# Mutating a minibinder against secondary thiamine-phosphate synthase enzyme

Target, secondary thiamine-phosphate synthase enzyme: METITLHTTTREQMLDITSAIRELVSTRGWRDGALLLFCPHTTGALTVNEAADPDVARDMTVNMGRLVPRHGDYRHAEGNSDAHIKTSLFGPSLMLIVDGGEVRLGTWQGIYFCEWDGPRSRKLWAQWLAQ

Starting binder: SAEEHRRRVARTTAETRRLAAARGLKMVSAQVVGDMLAVVFRDADGHIYIISGNPYKHPFEELIDAVAEARREEEAARQ

Computed backbone of the complex, before any changes:
Amino acid sequence: METITLHTTTREQMLDITSAIRELVSTRGWRDGALLLFCPHTTGALTVNEAADPDVARDMTVNMGRLVPRHGDYRHAEGNSDAHIKTSLFGPSLMLIVDGGEVRLGTWQGIYFCEWDGPRSRKLWAQWLAQ
Amino acid sequence: SAEEHRRRVARTTAETRRLAAARGLKMVSAQVVGDMLAVVFRDADGHIYIISGNPYKHPFEELIDAVAEARREEEAARQ
């Protein structure tokens, strides 16, 4: 199992981590199989969505804040229930195809780490599953 | 201006590469999205590190130092 360390500097951010994942695959020489990514945090998530236009991630972040407001009828003492909800809406894991040493993504797709309660030091787990 | 922003990003990227190299971290990539600069590093053991911040607001030196400290603590824990 590999660990990727991230440091975020804003409360909410969709961070394109595609180049980091490709570098990991290249450095480890992983050629054919699946890569499990897992976010072991309750206020950070993973998703695959359009990265070719960065306005997509910006629009998703802004409008997720309207859909799940920071303030509301929440009992959680830390005051970050919106971040917990957004984390579950995006999900904690991704399964990626690696074929011929290449992470297989569609033309427009990138891999996002979604920070919902930063700034924070975060970890991602990457588990290689050889074909 | 767009030109001034590009120059600031280039200076921050170059300084970040130098500071990271002094701490045993190779810069793999740097990407700009809006006003955020995201940088990916790799250490000699192939571990991956990511920092992201606004180069006008966030002192990247402190982010690099935090990465280097966390790396040293992990190395010590393995012994």

All structures and binding outcomes here are predicted by computation, not measured.

## Step 1: T13I

T13I probably makes no real difference to affinity. Binder position 13 lies in the first helix, where neither threonine nor isoleucine keeps steady contact with the target. T13 stays.

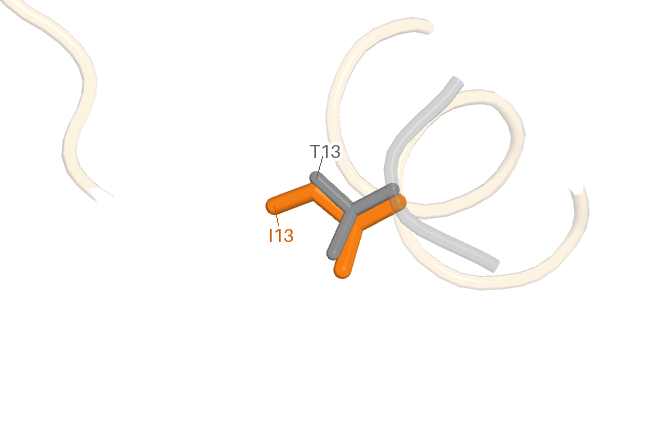
Binder mutation T13I, with no target residue near enough to draw; close-ups show the old side chain in gray, the new in orange and target residues in blue. In every panel, a dashed line is a polar contact in that particular model; the text follows the consensus of the predictions, so the two can differ.

## Step 2: S29D

With S29D, predicted affinity increases. Serine in the binder's first strand hydrogen-bonds to S19 on a target helix. Aspartate keeps that bond and also packs against S19, so its longer reach and strong hydrogen-bond acceptors may suit this hydroxyl better. The mutation is carried forward.

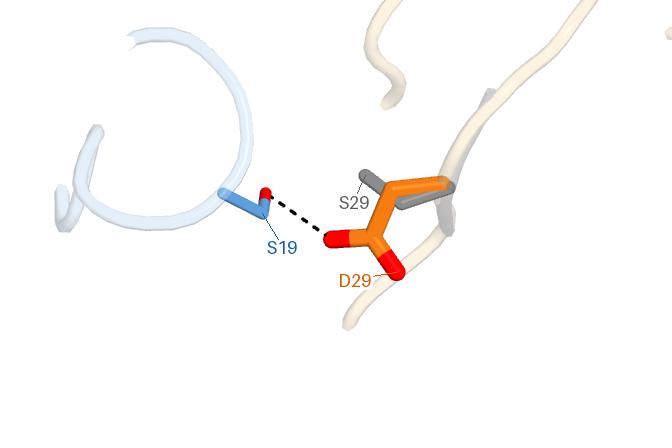
Binder mutation S29D beside target S19.

## Step 3: T13I with D29 in place

Under T13I, the computed affinity of the best design so far hardly moves. The position again makes no lasting contact with the target, and threonine is retained.

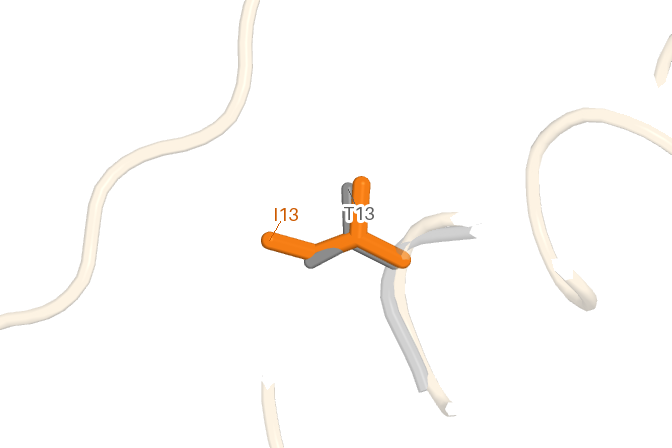
Binder mutation T13I, with no target residue close enough to show.

## Step 4: P55V

P55V appears to improve predicted binding. Neither proline nor valine in this binder loop holds a steady contact with the target, so the contacts do not explain the gain. Removing proline's ring may let the loop settle differently. V55 joins D29 in the best design so far.

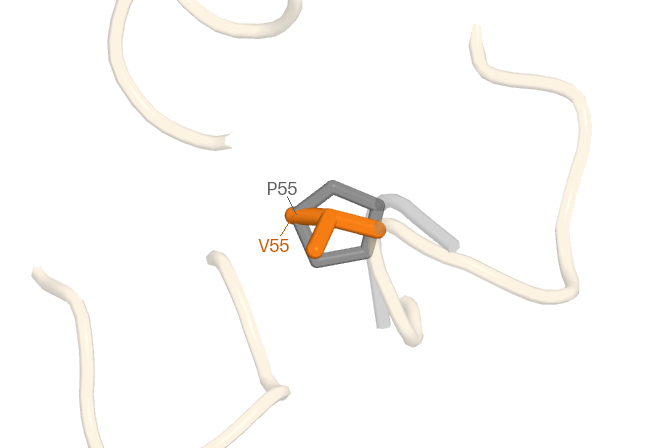
Binder mutation P55V, with no target residue within drawing range.

## Step 5: Q31L

The Q31L variant is expected to bind more weakly than the best design so far. Glutamine in the binder's first strand only grazes target D16 and S19, whereas leucine packs against D16. Pressing a hydrocarbon against a carboxylate may displace water without offering a hydrogen bond in return. Q31 stays.

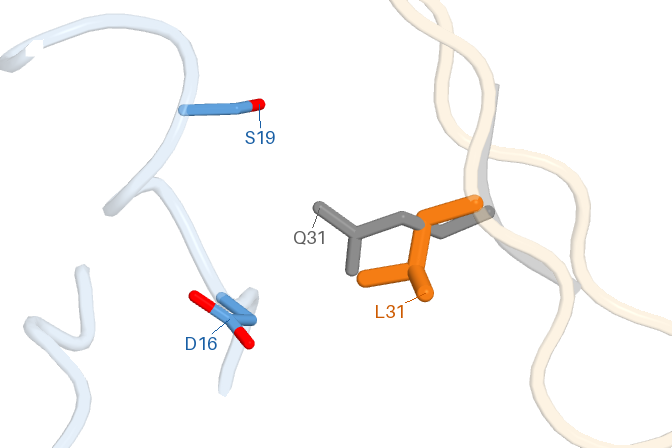
Binder mutation Q31L near target D16 and S19.

## Step 6: I50Y

I50Y is likely a large setback for predicted binding. I50 sits in the binder's third strand, pairing its backbone with target T5 and H7 while its side chain packs against target I4, L6, I17 and A20. Tyrosine keeps the pairing but trades I4 and A20 for L15.

Binder S52 also loses its backbone bond to target H7 and its packing on L15, and binder M36 leaves target T10. A bulky ring with a polar tip seems ill suited to this hydrophobic patch, and the mutation is dropped.

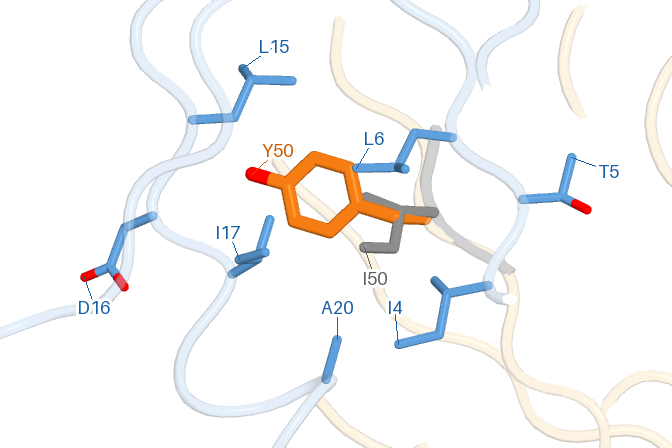
Binder mutation I50Y among target I4, T5, L6, L15, D16, I17 and A20.

## Step 7: I50F

My read on I50F is that affinity probably changes little. Phenylalanine keeps the backbone pairing and packs against target L6, L15, D16 and I17. The binder's second helix gains contacts with target T5, L6 and H7, while binder M36, Y49 and I51 lose their packing.

Because phenylalanine also gives up target I4 and A20, the comparison suggests that tyrosine's hydroxyl is the liability, more than its ring. I50 is kept.

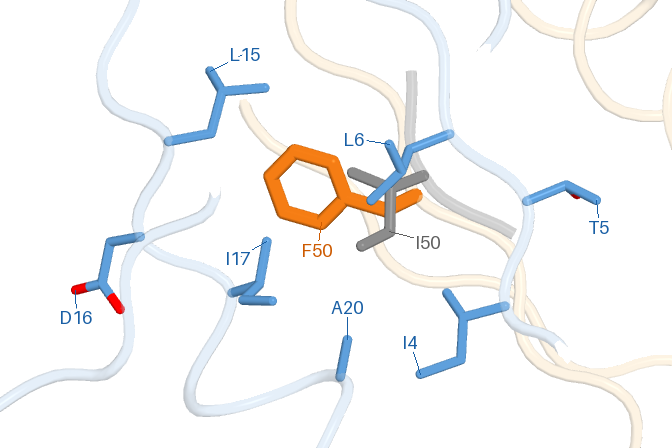
Binder mutation I50F among target I4, T5, L6, L15, D16, I17 and A20.

## Step 8: L63Q

With L63Q, affinity will probably decrease. Leucine in the binder's second helix packs against T9 in a target loop, but glutamine merely brushes T9 and H7. Binder S52 loses its backbone bonds to both, and binder M36 loses target T10. Leucine's nonpolar surface may brace this end of the paired strands, and it stays.

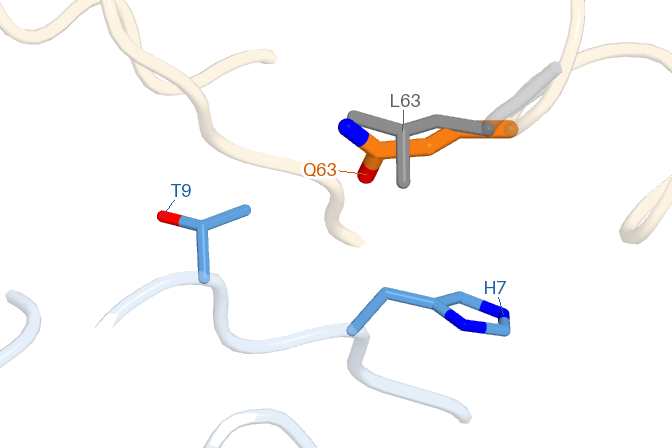
Binder mutation L63Q near target H7 and T9.

## Step 9: Q31R

Under Q31R, modelled affinity holds about level. Despite its positive charge, arginine forms no steady contact with target D16 or any other target residue. Together with the leucine result, this suggests that the position tolerates a flexible polar side chain but contributes little. Q31 remains.

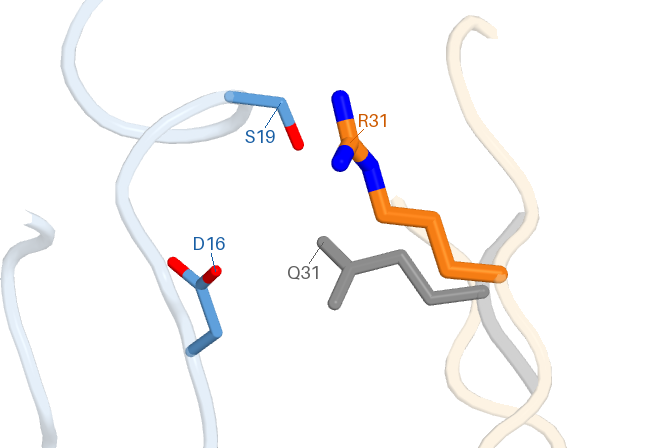
Binder mutation Q31R near target D16 and S19.

## Step 10: G53Q

G53Q appears to impair predicted binding. Glycine in the binder's third strand makes only glancing contact with target T9. Glutamine packs against it, but binder H58 and L63 lose their own hold on T9, and binder I51 loses target H7. The added side chain may crowd out more useful contacts, and it is not adopted.

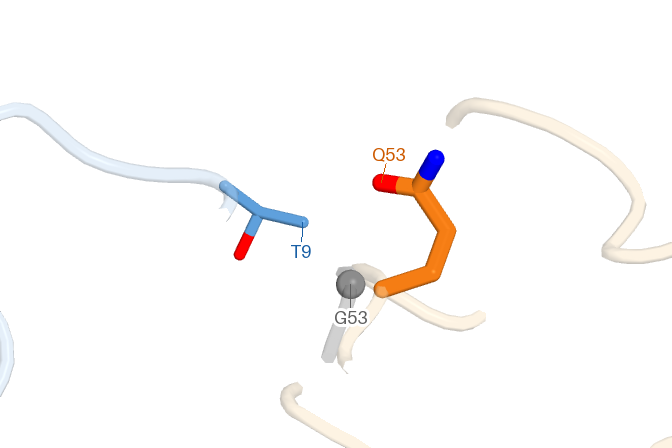
Binder mutation G53Q beside target T9.

## Step 11: I50V

The I50V variant is expected to bind on par with the best design so far. Valine preserves the backbone bonds to target T5 and H7, though its packing shrinks to target L6. Nonpolar character and strand pairing thus seem to matter more here than exact size. Isoleucine stays.

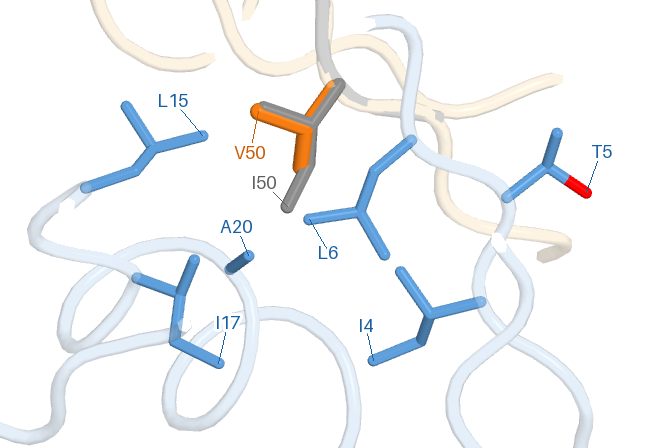
Binder mutation I50V among target I4, T5, L6, L15, I17 and A20.

## Step 12: G53L

G53L is likely a setback for binding in the model. Like glycine, leucine scarcely meets target T9. Binder M36 gains packing on T9, and binder S52 exchanges its backbone bond to T9 for another hydrogen bond, but binder H58 loses T9 and binder V33 loses target P54.

Since polar and nonpolar replacements both fare worse, glycine's small size or backbone freedom is probably what counts. G53 is retained.

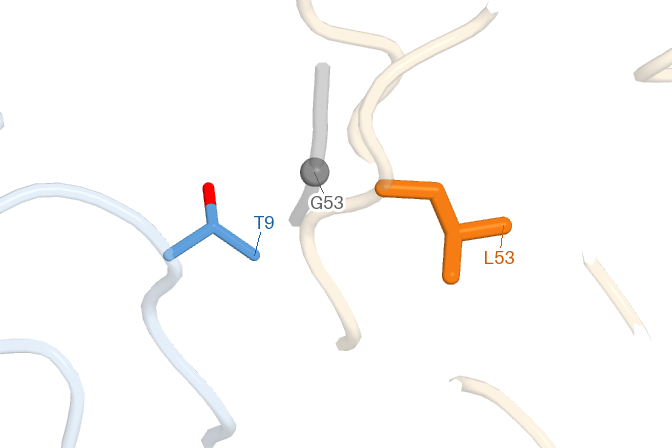
Binder mutation G53L beside target T9.

## Step 13: I51A

My read on I51A is a probable loss in affinity. Isoleucine in the binder's third strand packs against target H7, which alanine hardly reaches. Binder M36 and S52 also lose their packing on target T10 and L15, respectively. Branched residues favor strands, so I51 may support the binder's own sheet as well. It stays.

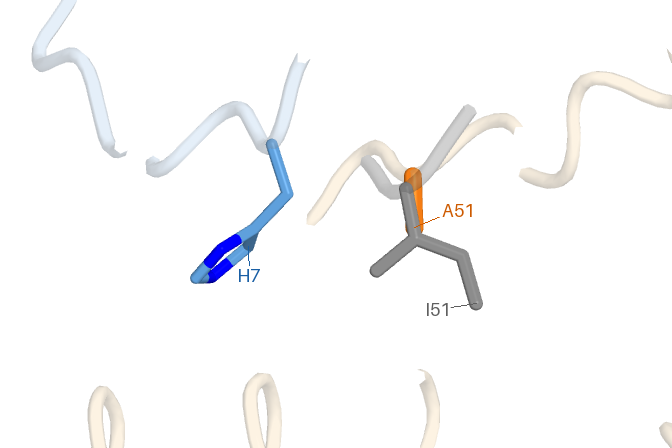
Binder mutation I51A beside target H7.

## Step 14: A66I

With A66I, computed affinity increases. Alanine in the binder's second helix only skims target H7, whereas isoleucine packs against it. Further along that helix, V67 gains packing on target L6, R71 hydrogen-bonds to the backbone of target T3, and E74 also bonds to T3.

Binder Y49 and I51 lose their packing on target T5 and H7, but closer engagement of the helix plausibly outweighs this. I66 is carried forward with D29 and V55.

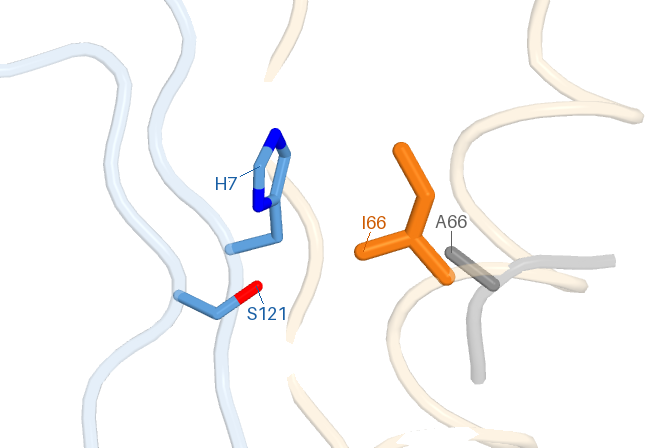
Binder mutation A66I near target H7 and S121.

## Step 15: V67F

Under V67F, predicted affinity falls sharply. Valine in the binder's second helix packs against target L6 and H7. Phenylalanine adds target T5, which binder Y49 also regains, yet binder R71 and E74 lose their hold on target T3. The ring may wedge the end of the helix away from the target strand. V67 is kept.

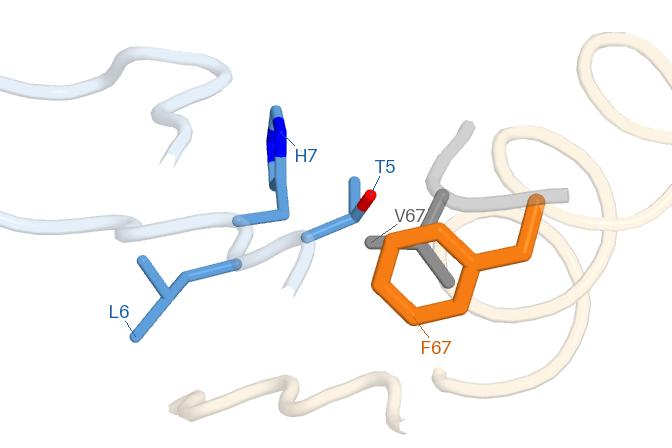
Binder mutation V67F beside target T5, L6 and H7.

## Step 16: S52R

S52R appears to weaken modelled binding. Serine in the binder's third strand pairs its backbone with target H7, bonds to target T9 and Q13, and packs against L15. Arginine preserves all of these except the H7 pairing, and binder M36 loses target T10. The long side chain may pry the strands apart locally, and serine stays.

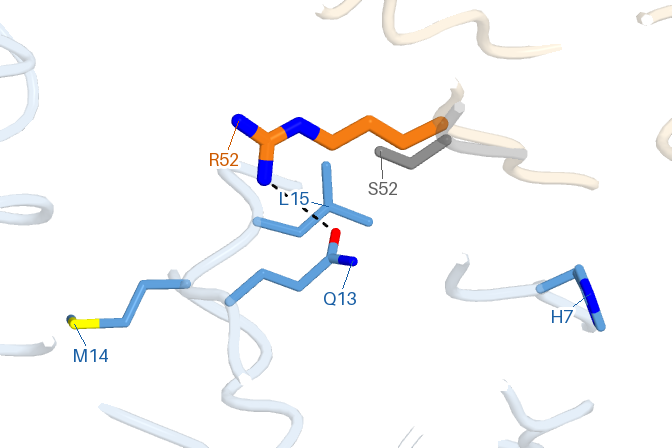
Binder mutation S52R among target H7, Q13, M14 and L15.

## Step 17: I66W

The I66W variant is expected to bind less strongly than the best design so far. Tryptophan extends this helix position's reach from target H7 to T5, L6 and S121, and binder Y49 regains T5. However, binder V67 loses target L6 and H7, and binder R71 loses its bond to target T3. Alanine seems too small here and tryptophan too large, so I66 remains.

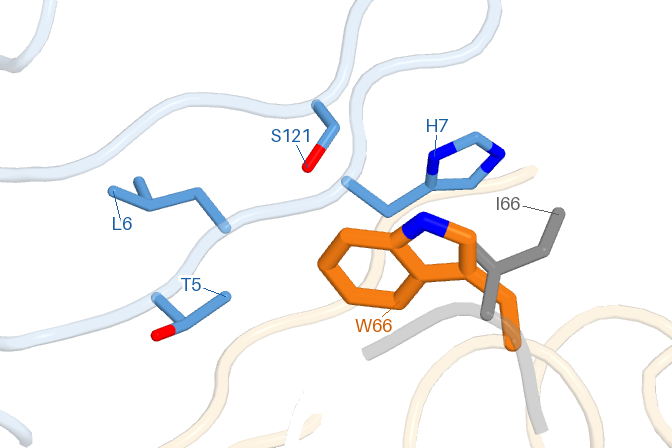
Binder mutation I66W among target T5, L6, H7 and S121.

## Step 18: P59D

P59D is likely a wash for predicted binding. Neither residue at this binder loop position contacts the target steadily, so the new charge has no evident partner there. P59 stays.

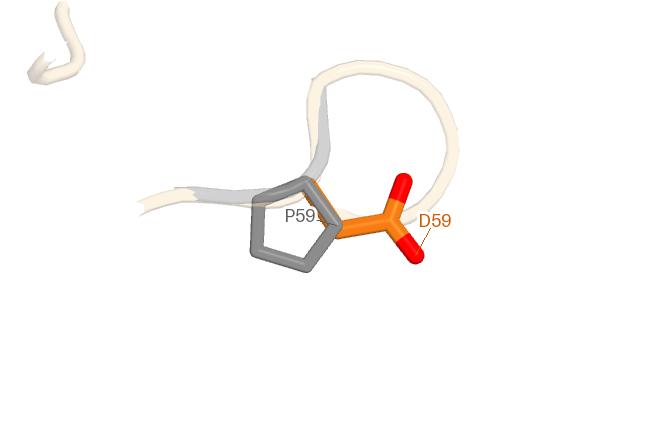
Binder mutation P59D, with no target residue near enough to draw.

## The resulting design: S29D/P55V/A66I

The best design overall carries S29D/P55V/A66I. It is predicted to bind far better than the starting binder, and its interface is modelled with confidence.

Final binder: SAEEHRRRVARTTAETRRLAAARGLKMVDAQVVGDMLAVVFRDADGHIYIISGNVYKHPFEELIDIVAEARREEEAARQ

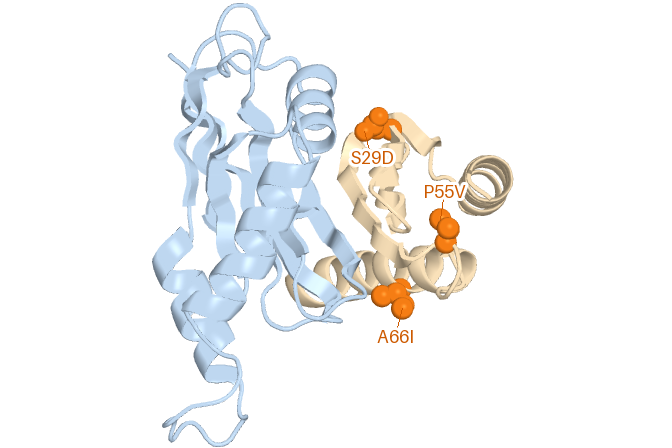
The whole final complex, with the target in pale blue, the binder in pale orange and side chains that differ from the start as orange spheres.

## What this target wants from a binder

The predictions favor a binder strand that pairs with the target's backbone at T5 and H7. Binder I48 and I50 present nonpolar side chains to the patch formed by target I4, L6, I17, A20 and L24. Position 50 accepts isoleucine, valine or phenylalanine, but tyrosine is strongly disfavored. Along the same strand, the models prefer a branched hydrophobe at 51, a small serine at 52 and glycine at 53.

On the binder's second helix, they favor medium-sized aliphatic residues: L63 against target T9, I66 against H7, and V67 against L6 and H7. These accompany hydrogen bonds from binder R71, E74 and R78 to target T3. The large aromatics tried at 66 and 67 are best avoided, since they add contacts of their own while costing their neighbors theirs.

Against the target's helix, the favored design places D29 at target S19 and keeps R42 in a salt bridge with target E23, with binder V28 and V40 packing nearby. Binder position 31 fares better polar than as leucine beside target D16. Valine is preferred to proline at binder position 55, although no direct contact accounts for it.